# Designing a minibinder against BCL2 like 15

The target is BCL2 like 15: MNNSMTFEEQTEQIVEALFTNLCLKKQLFEETDRCLELQSEKKVYEQGSASGFNPAHIARTLQSLGDQYNIEIESHVQAVIAEESIRKIKKFGEVAESLSRNWISQTPGLEPERAFLAAAVKLFVKFMKKTDGDRSQINILTETINGNPEVRGYIERQGGWGNL

We start from this minibinder: SAHMRMMTREISTAIALYKLTIRYIRRGEYERARRVFEILYPLFERLEREAGPNFEEILRELRARVEAARRKLEERLRAQQ

Computed backbone of the complex, before any changes:
Amino acid sequence: MNNSMTFEEQTEQIVEALFTNLCLKKQLFEETDRCLELQSEKKVYEQGSASGFNPAHIARTLQSLGDQYNIEIESHVQAVIAEESIRKIKKFGEVAESLSRNWISQTPGLEPERAFLAAAVKLFVKFMKKTDGDRSQINILTETINGNPEVRGYIERQGGWGNL
Amino acid sequence: SAHMRMMTREISTAIALYKLTIRYIRRGEYERARRVFEILYPLFERLEREAGPNFEEILRELRARVEAARRKLEERLRAQQ
């Protein structure tokens, strides 16, 4: 299958899948689990490996990468929340860069572009949870990724998002 | 895309119907739960066929819950015979 989507369109679909699944999971698991019996459920996450472009799988991969950076980012999220709307995307990018730099300094061999992607996703997921975020806010992540030419080059060198 | 937004809305509706079913089961209102479940189950089956890979994970999670609710309702309604 020939790739007919631009990098920016692929980013949009990845972020859309991330946002949609966060919202649906929140809807499914919130309140019901608190009202039901206690659970000792082991969650087995399947690695769905579809060749080609699978936005939901790519989003999960990025979340998993961010989970490897196990630090508290509450103050970072609050800094983004506190920023004025017109400056929020720029602030988000600056905070994501700062987090990724800190992560790189602690992790020998971690590629800067991977660190930035994972930090941006981690920041976005927490930001969405804290702000009860809606669709109008997905541009904060989409524009941050698309505005970083090093990320585009990295993904192209990998042979596409699917090789991440 | 329009398809993704439409499927998101329909899956959200299925989740709401599931939660309503569970609320009725929890209250012991099994006939009401059955009536809601009769709307939920065909919708859910259609969504599994039509939604596509972007929703695979959430539909898998919902599938487990829908089947558990089905078994609970069948058990409770049978006991009322």
């Amino acid at each position: 299958m020939n790739n007919s989507m631009t990098f920016e369109e692929q980013t949009e679909q990845i972020v859309e899948a991330l946002f949609t699944n966060l919202c649906l999971k929140k809807q499914l698991f919130e309140e019901t689990d608190r009202c039901l019996e206690l659970q000792s459920e082991k969650k087995v996450y399947e690695q769905g490996s579809a060749s080609g472009f699978n936005p939901a799988h790519i989003a999960r991969t990025l979340q998993s990468l961010g989970d490897q950076y196990n630090i508290e980012i509450e103050s970072h999220v609050q800094a983004v929340i506190a920023e004025e709307s017109i400056r929020k995307i720029k602030k988000f990018g600056e905070v994501a860069e700062s987090l990724s730099r800190n992560w790189i300094s602690q992790t020998p061999g971690l590629e800067p572009e991977r660190a930035f992607l994972a930090a941006a996703v981690k920041l976005f997921v927490k930001f969405m949870k804290k702000t009860d975020g809606d669709r109008s806010q997905i541009n904060i992540l989409t524009e941050t990724i698309n505005g970083n030419p090093e990320v585009r080059g990295y993904i192209e060198r990998q042979g596409g998002w699917g090789n991440l | 895309s329009a398809h993704m937004r439409m499927m998101t809305r329909e899956i959200s509706t299925a989740i709401a119907l599931y939660k309503l079913t569970i609320r009725y089961i929890r209250r012991g209102e099994y006939e009401r739960a059955r009536r809601v479940f009769e709307i939920l189950y065909p919708l859910f089956e259609r969504l599994e066929r039509e939604a596509g890979p972007n929703f695979e994970e959430i539909l898998r999670e919902l599938r487990a819950r829908v089947e558990a609710a089905r078994r609970k309702l069948e058990e409770r309604l049978r006991a009322q015979q």

All structures here are computed, and whether a mutation strengthens, weakens or maintains binding is likewise a prediction, not a measurement.

## Variant 1

We begin with I15Q. In the binder's first helix, I15 packs against the target's L24, Q27 and L28. Predicted affinity decreases sharply, and no reliable bound structure emerges. A polar amide is probably a poor partner for two leucines. The starting design remains our template, the best design so far.

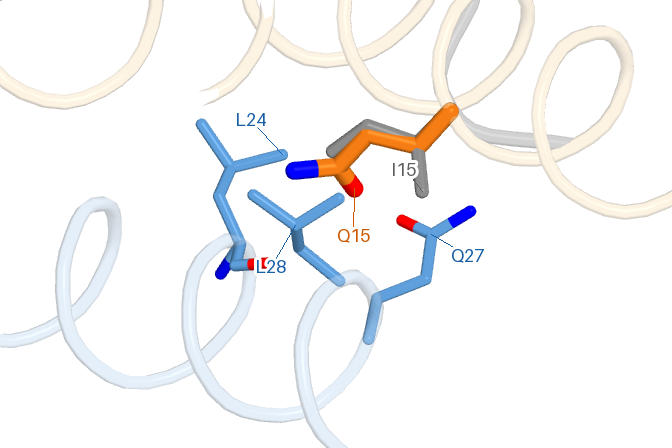
I15Q beside target L24, Q27 and L28, with the old side chain gray, the new one orange and target residues blue. In every panel, a dashed line is a polar contact in that particular model; only those that persist from model to model count as bonds in the text.

## Variant 2

Next door is A16S, at an alanine that only grazes target Q27. Predicted affinity is essentially unchanged. The serine hydrogen-bonds to Q27, but that may merely replace bonds to water. We leave it aside.

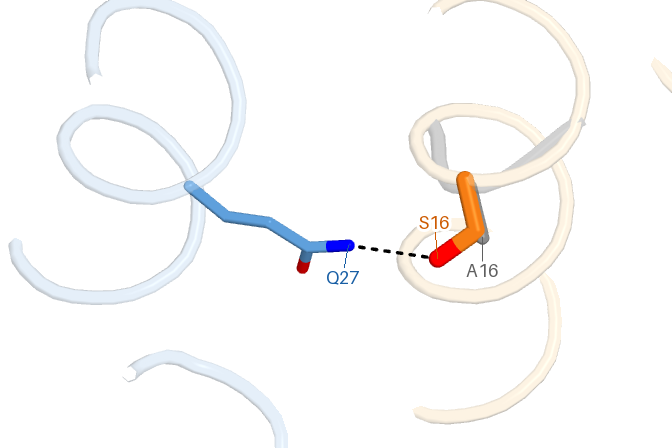
A16S beside target Q27.

## Variant 3

I22V shortens a first-helix residue that has little contact with target L36. This is predicted to improve binding. The valine packs against T32 and L36, while binder K19 reaches T32, R26 meets C35, and R65 forms a salt bridge with D33. The smaller side chain may let this stretch of target settle closer. This becomes the template.

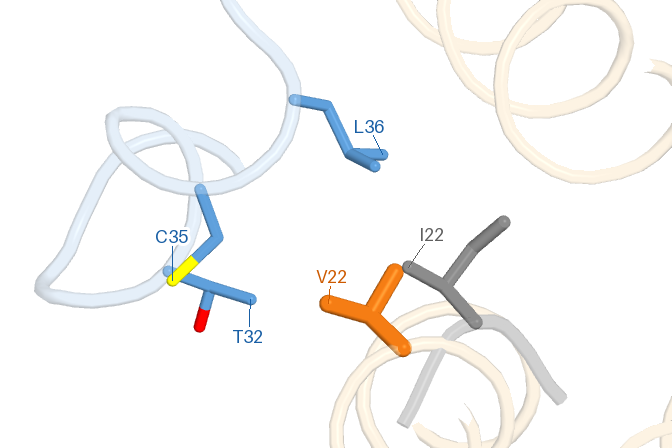
I22V with target T32, C35 and L36.

## Variant 4

I15T puts threonine where isoleucine touches target L24, Q27 and L28. The result is a large predicted loss. Threonine keeps Q27 and L28 but misses L24, and the binder shifts, loosening the packing of its K19 and R26. A branched shape alone seems insufficient without isoleucine's size and hydrophobicity.

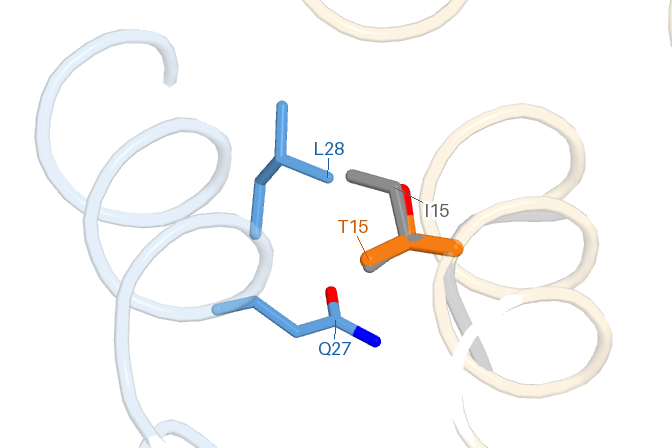
I15T with target Q27 and L28.

## Variant 5

Now consider I15K+K19R. I15 lies on the target's leucine pair, while K19 hydrogen-bonds to the backbone of Q27 and E30 and packs on L28 and T32. Predicted affinity decreases steeply, with no dependable placement of the binder. A charge against leucines is a plausible cause, though K19R's share is unknown.

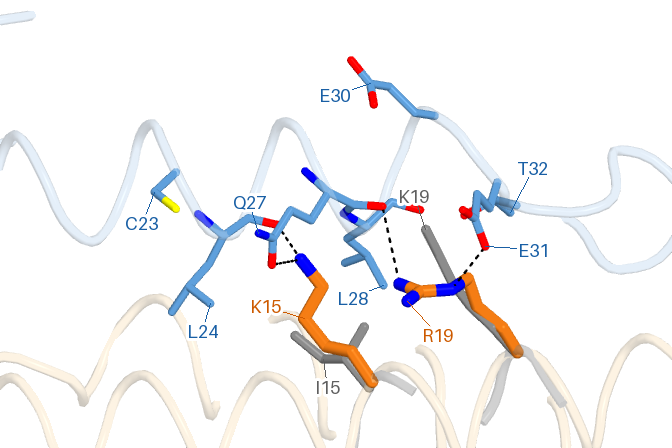
I15K+K19R with target L24, Q27, L28, E30 and T32.

## Variant 6

K19Q+R26M changes that same backbone-binding lysine and, further along the helix, an arginine resting on target C35. Predicted binding holds steady. Glutamine keeps the Q27 backbone bond and the T32 contact, though not those with E30 and L28, and methionine still rests on C35. Neither positive charge appears essential, but we keep the template.

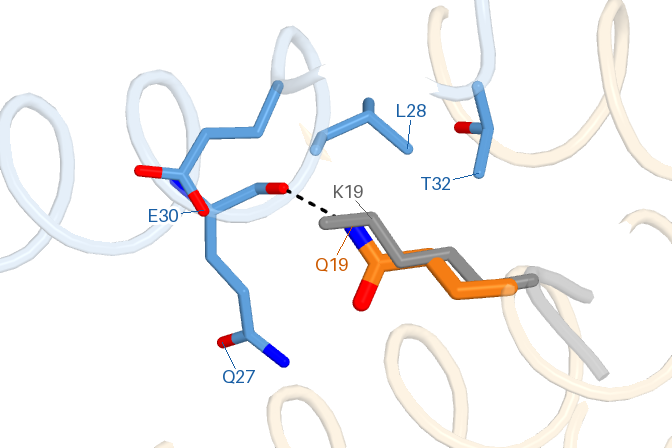
K19Q, from K19Q+R26M, with target Q27, L28, E30 and T32.

## Variant 7

We return to I15Q, now with V22 present and the isoleucine still on target L24, Q27 and L28. Again the mutation is predicted to impair binding severely, and the complex is poorly defined. The contacts gained with V22 apparently cannot compensate.

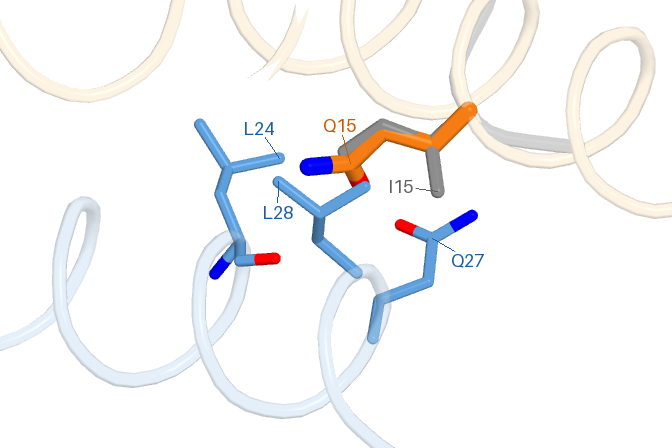
I15Q beside target L24, Q27 and L28.

## Variant 8

I15S offers those same three target residues a small hydroxyl-bearing side chain. Predicted affinity decreases dramatically, leaving no trustworthy binding arrangement. Serine presumably provides neither the volume nor the oily surface to cover the leucines.

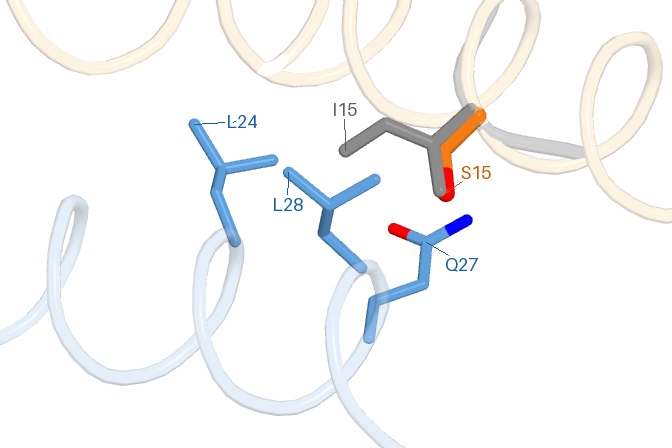
I15S beside target L24, Q27 and L28.

## Variant 9

Over in the binder's third helix, we try R65V. The arginine packs on target L28, F29, D33 and L38, and pairs its charge with D33. There is no appreciable predicted change. Valine just brushes L28 and the binder shifts, shedding several contacts, while its E61 gains a salt bridge with target K25. That may offset the losses. The template stays.

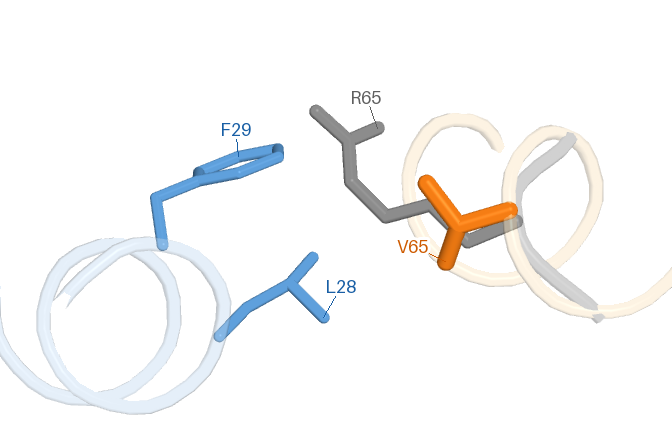
R65V with target L28 and F29.

## Variant 10

F55W enlarges an aromatic residue in the loop before that helix, where phenylalanine packs on target T20 and L24. We see a predicted loss. Tryptophan hardly reaches L24, and the binder moves, losing packing at its K19 and R26. The larger ring probably cannot sit in the same place.

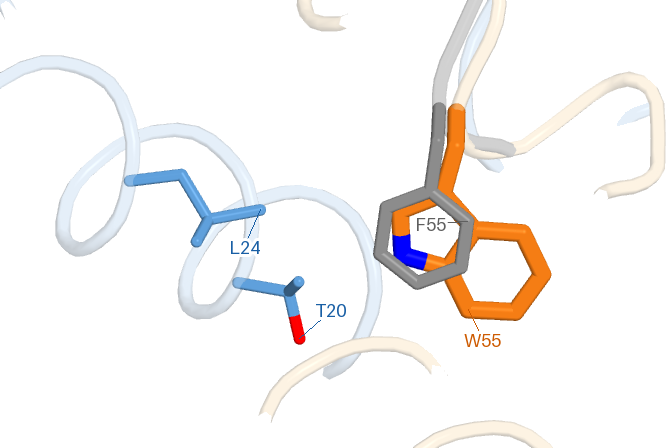
F55W with target T20 and L24.

## Variant 11

E57K+L62W alters two third-helix residues. E57 forms salt bridges with target K25 and R60, while L62 has marginal contact with L28. The pair is predicted to impair binding heavily, and the binder finds no convincing position. Lysine could repel the two positive partners, or tryptophan could crowd the helix, and we cannot separate these effects.

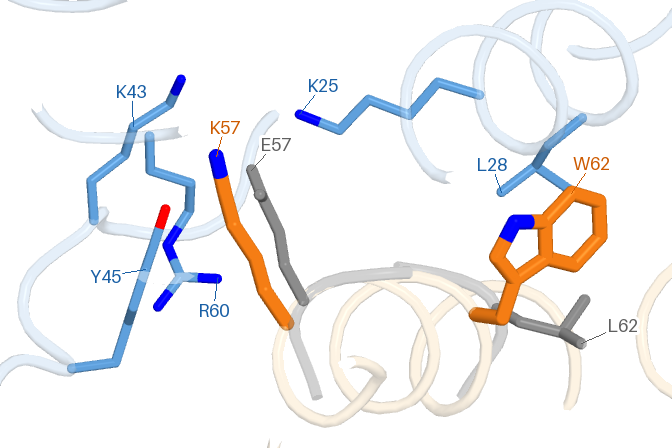
E57K+L62W with target K25, L28 and R60.

## Variant 12

P53E replaces a loop proline that lightly touches target N54 and A56. Predicted affinity decreases. Glutamate only skims target N54, and the binder's own N54 loses its hydrogen bond to the backbone of A56. Proline's rigidity may hold the loop in shape for that bond.

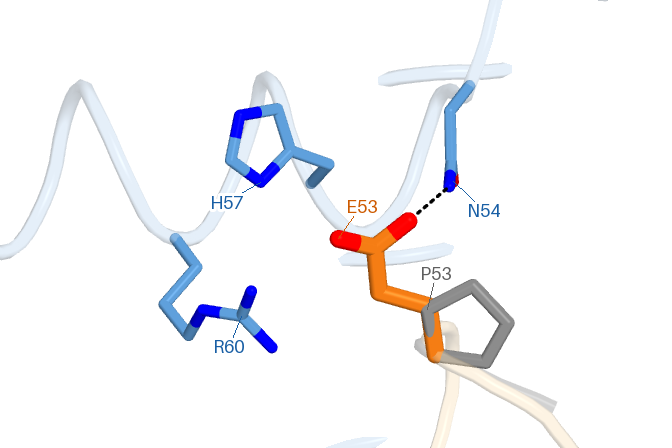
P53E with target N54, H57 and R60.

## Variant 13

A16S+R27A combines two first-helix mutations. A16 grazes target Q27, and the binder's R27 has no stable contact with the target. Together they give a predicted gain. S16 hydrogen-bonds to Q27, and binder V22 adds packing on C35. A16S alone was neutral in the starting design, so R27A or the changed background may matter, but the contacts don't settle it. Both mutations enter the template.

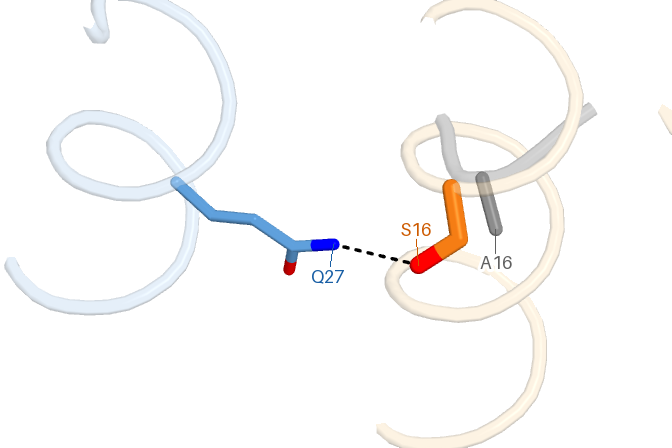
A16S, from A16S+R27A, beside target Q27.

## Variant 14

With E61L, we change a third-helix glutamate that packs on target F29 and, in this template, sits near the like-charged E41. Predicted affinity increases. Leucine packs on both F29 and K25, so it likely removes a repulsion while suiting the aromatic ring and the lysine's hydrocarbon stem. We carry it forward.

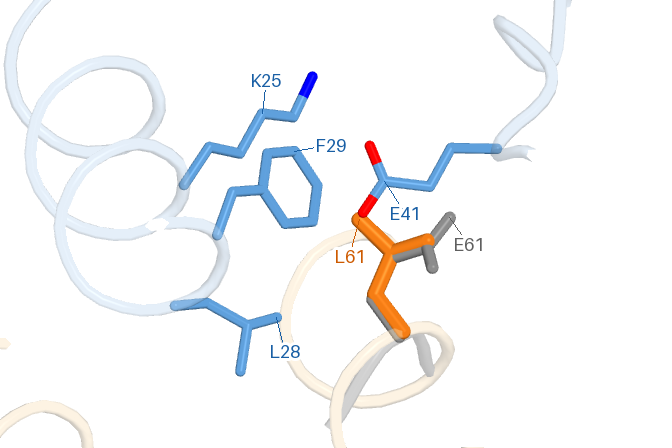
E61L with target K25, L28, F29 and E41.

## Variant 15

I15N+R65Y involves both contacting helices. I15 covers target L24, Q27 and L28, while R65 packs on L28, F29 and L38 and forms its salt bridge with D33. The predicted loss is large, and no reliable complex forms. Asparagine is the likelier cause, given the other polar residues tried at 15, but tyrosine's effect is not isolated.

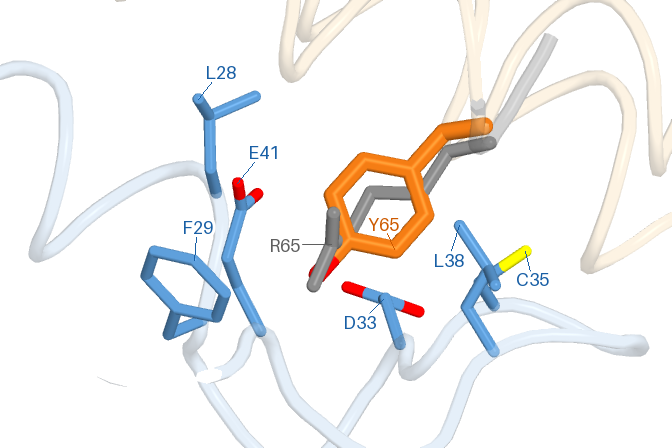
R65Y, from I15N+R65Y, with target L28, F29, D33 and L38.

## Variant 16

Y18L replaces a first-helix tyrosine lying against target L28 and L36. Predicted affinity stays about level. Leucine packs on T32 instead, while binder K19 picks up packing on E30 and R65 on L36. Neighbors may be making up for the missing ring. The template is unchanged.

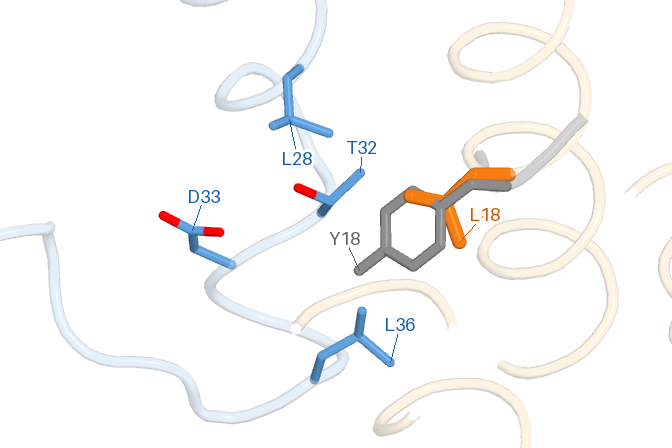
Y18L with target L28, T32, D33 and L36.

## What the predictions favor

The best design is variant 14, which carries A16S, I22V, R27A and E61L and shows a large predicted gain over the start: SAHMRMMTREISTAISLYKLTVRYIRAGEYERARRVFEILYPLFERLEREAGPNFEEILRLLRARVEAARRKLEERLRAQQ

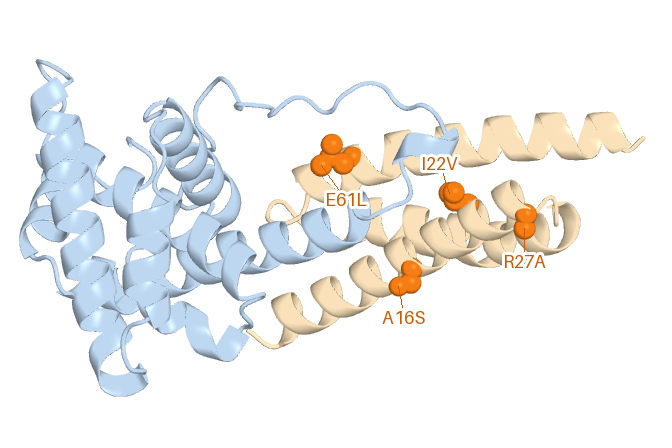
The final complex, with the target pale blue, the binder pale orange and the mutated side chains as orange spheres.

The predictions favor hydrophobic cover for the target's helical stretch bearing T20, L24, L28 and F29. Binder I15 is central to this, since every variant with a polar or charged residue there suffers a large predicted loss. F55 is preferred over tryptophan, and leucine over glutamate at 61. M4, T8, I11 and I58 complete the modelled packing, though they were not varied. Near target L36, valine suits position 22 better than isoleucine.

Around that core, binder S12 and S16 hydrogen-bond to target Q27, K19 binds the target's backbone, and E57 pairs with K25. Proline at 53 is favored over glutamate, perhaps because it shapes the loop. Positions 18, 19, 26 and 65 each tolerate at least one substitution. The predictions argue chiefly against polarity at 15, extra bulk at 55, a negative charge at 61, and combining a reversed charge at 57 with tryptophan at 62.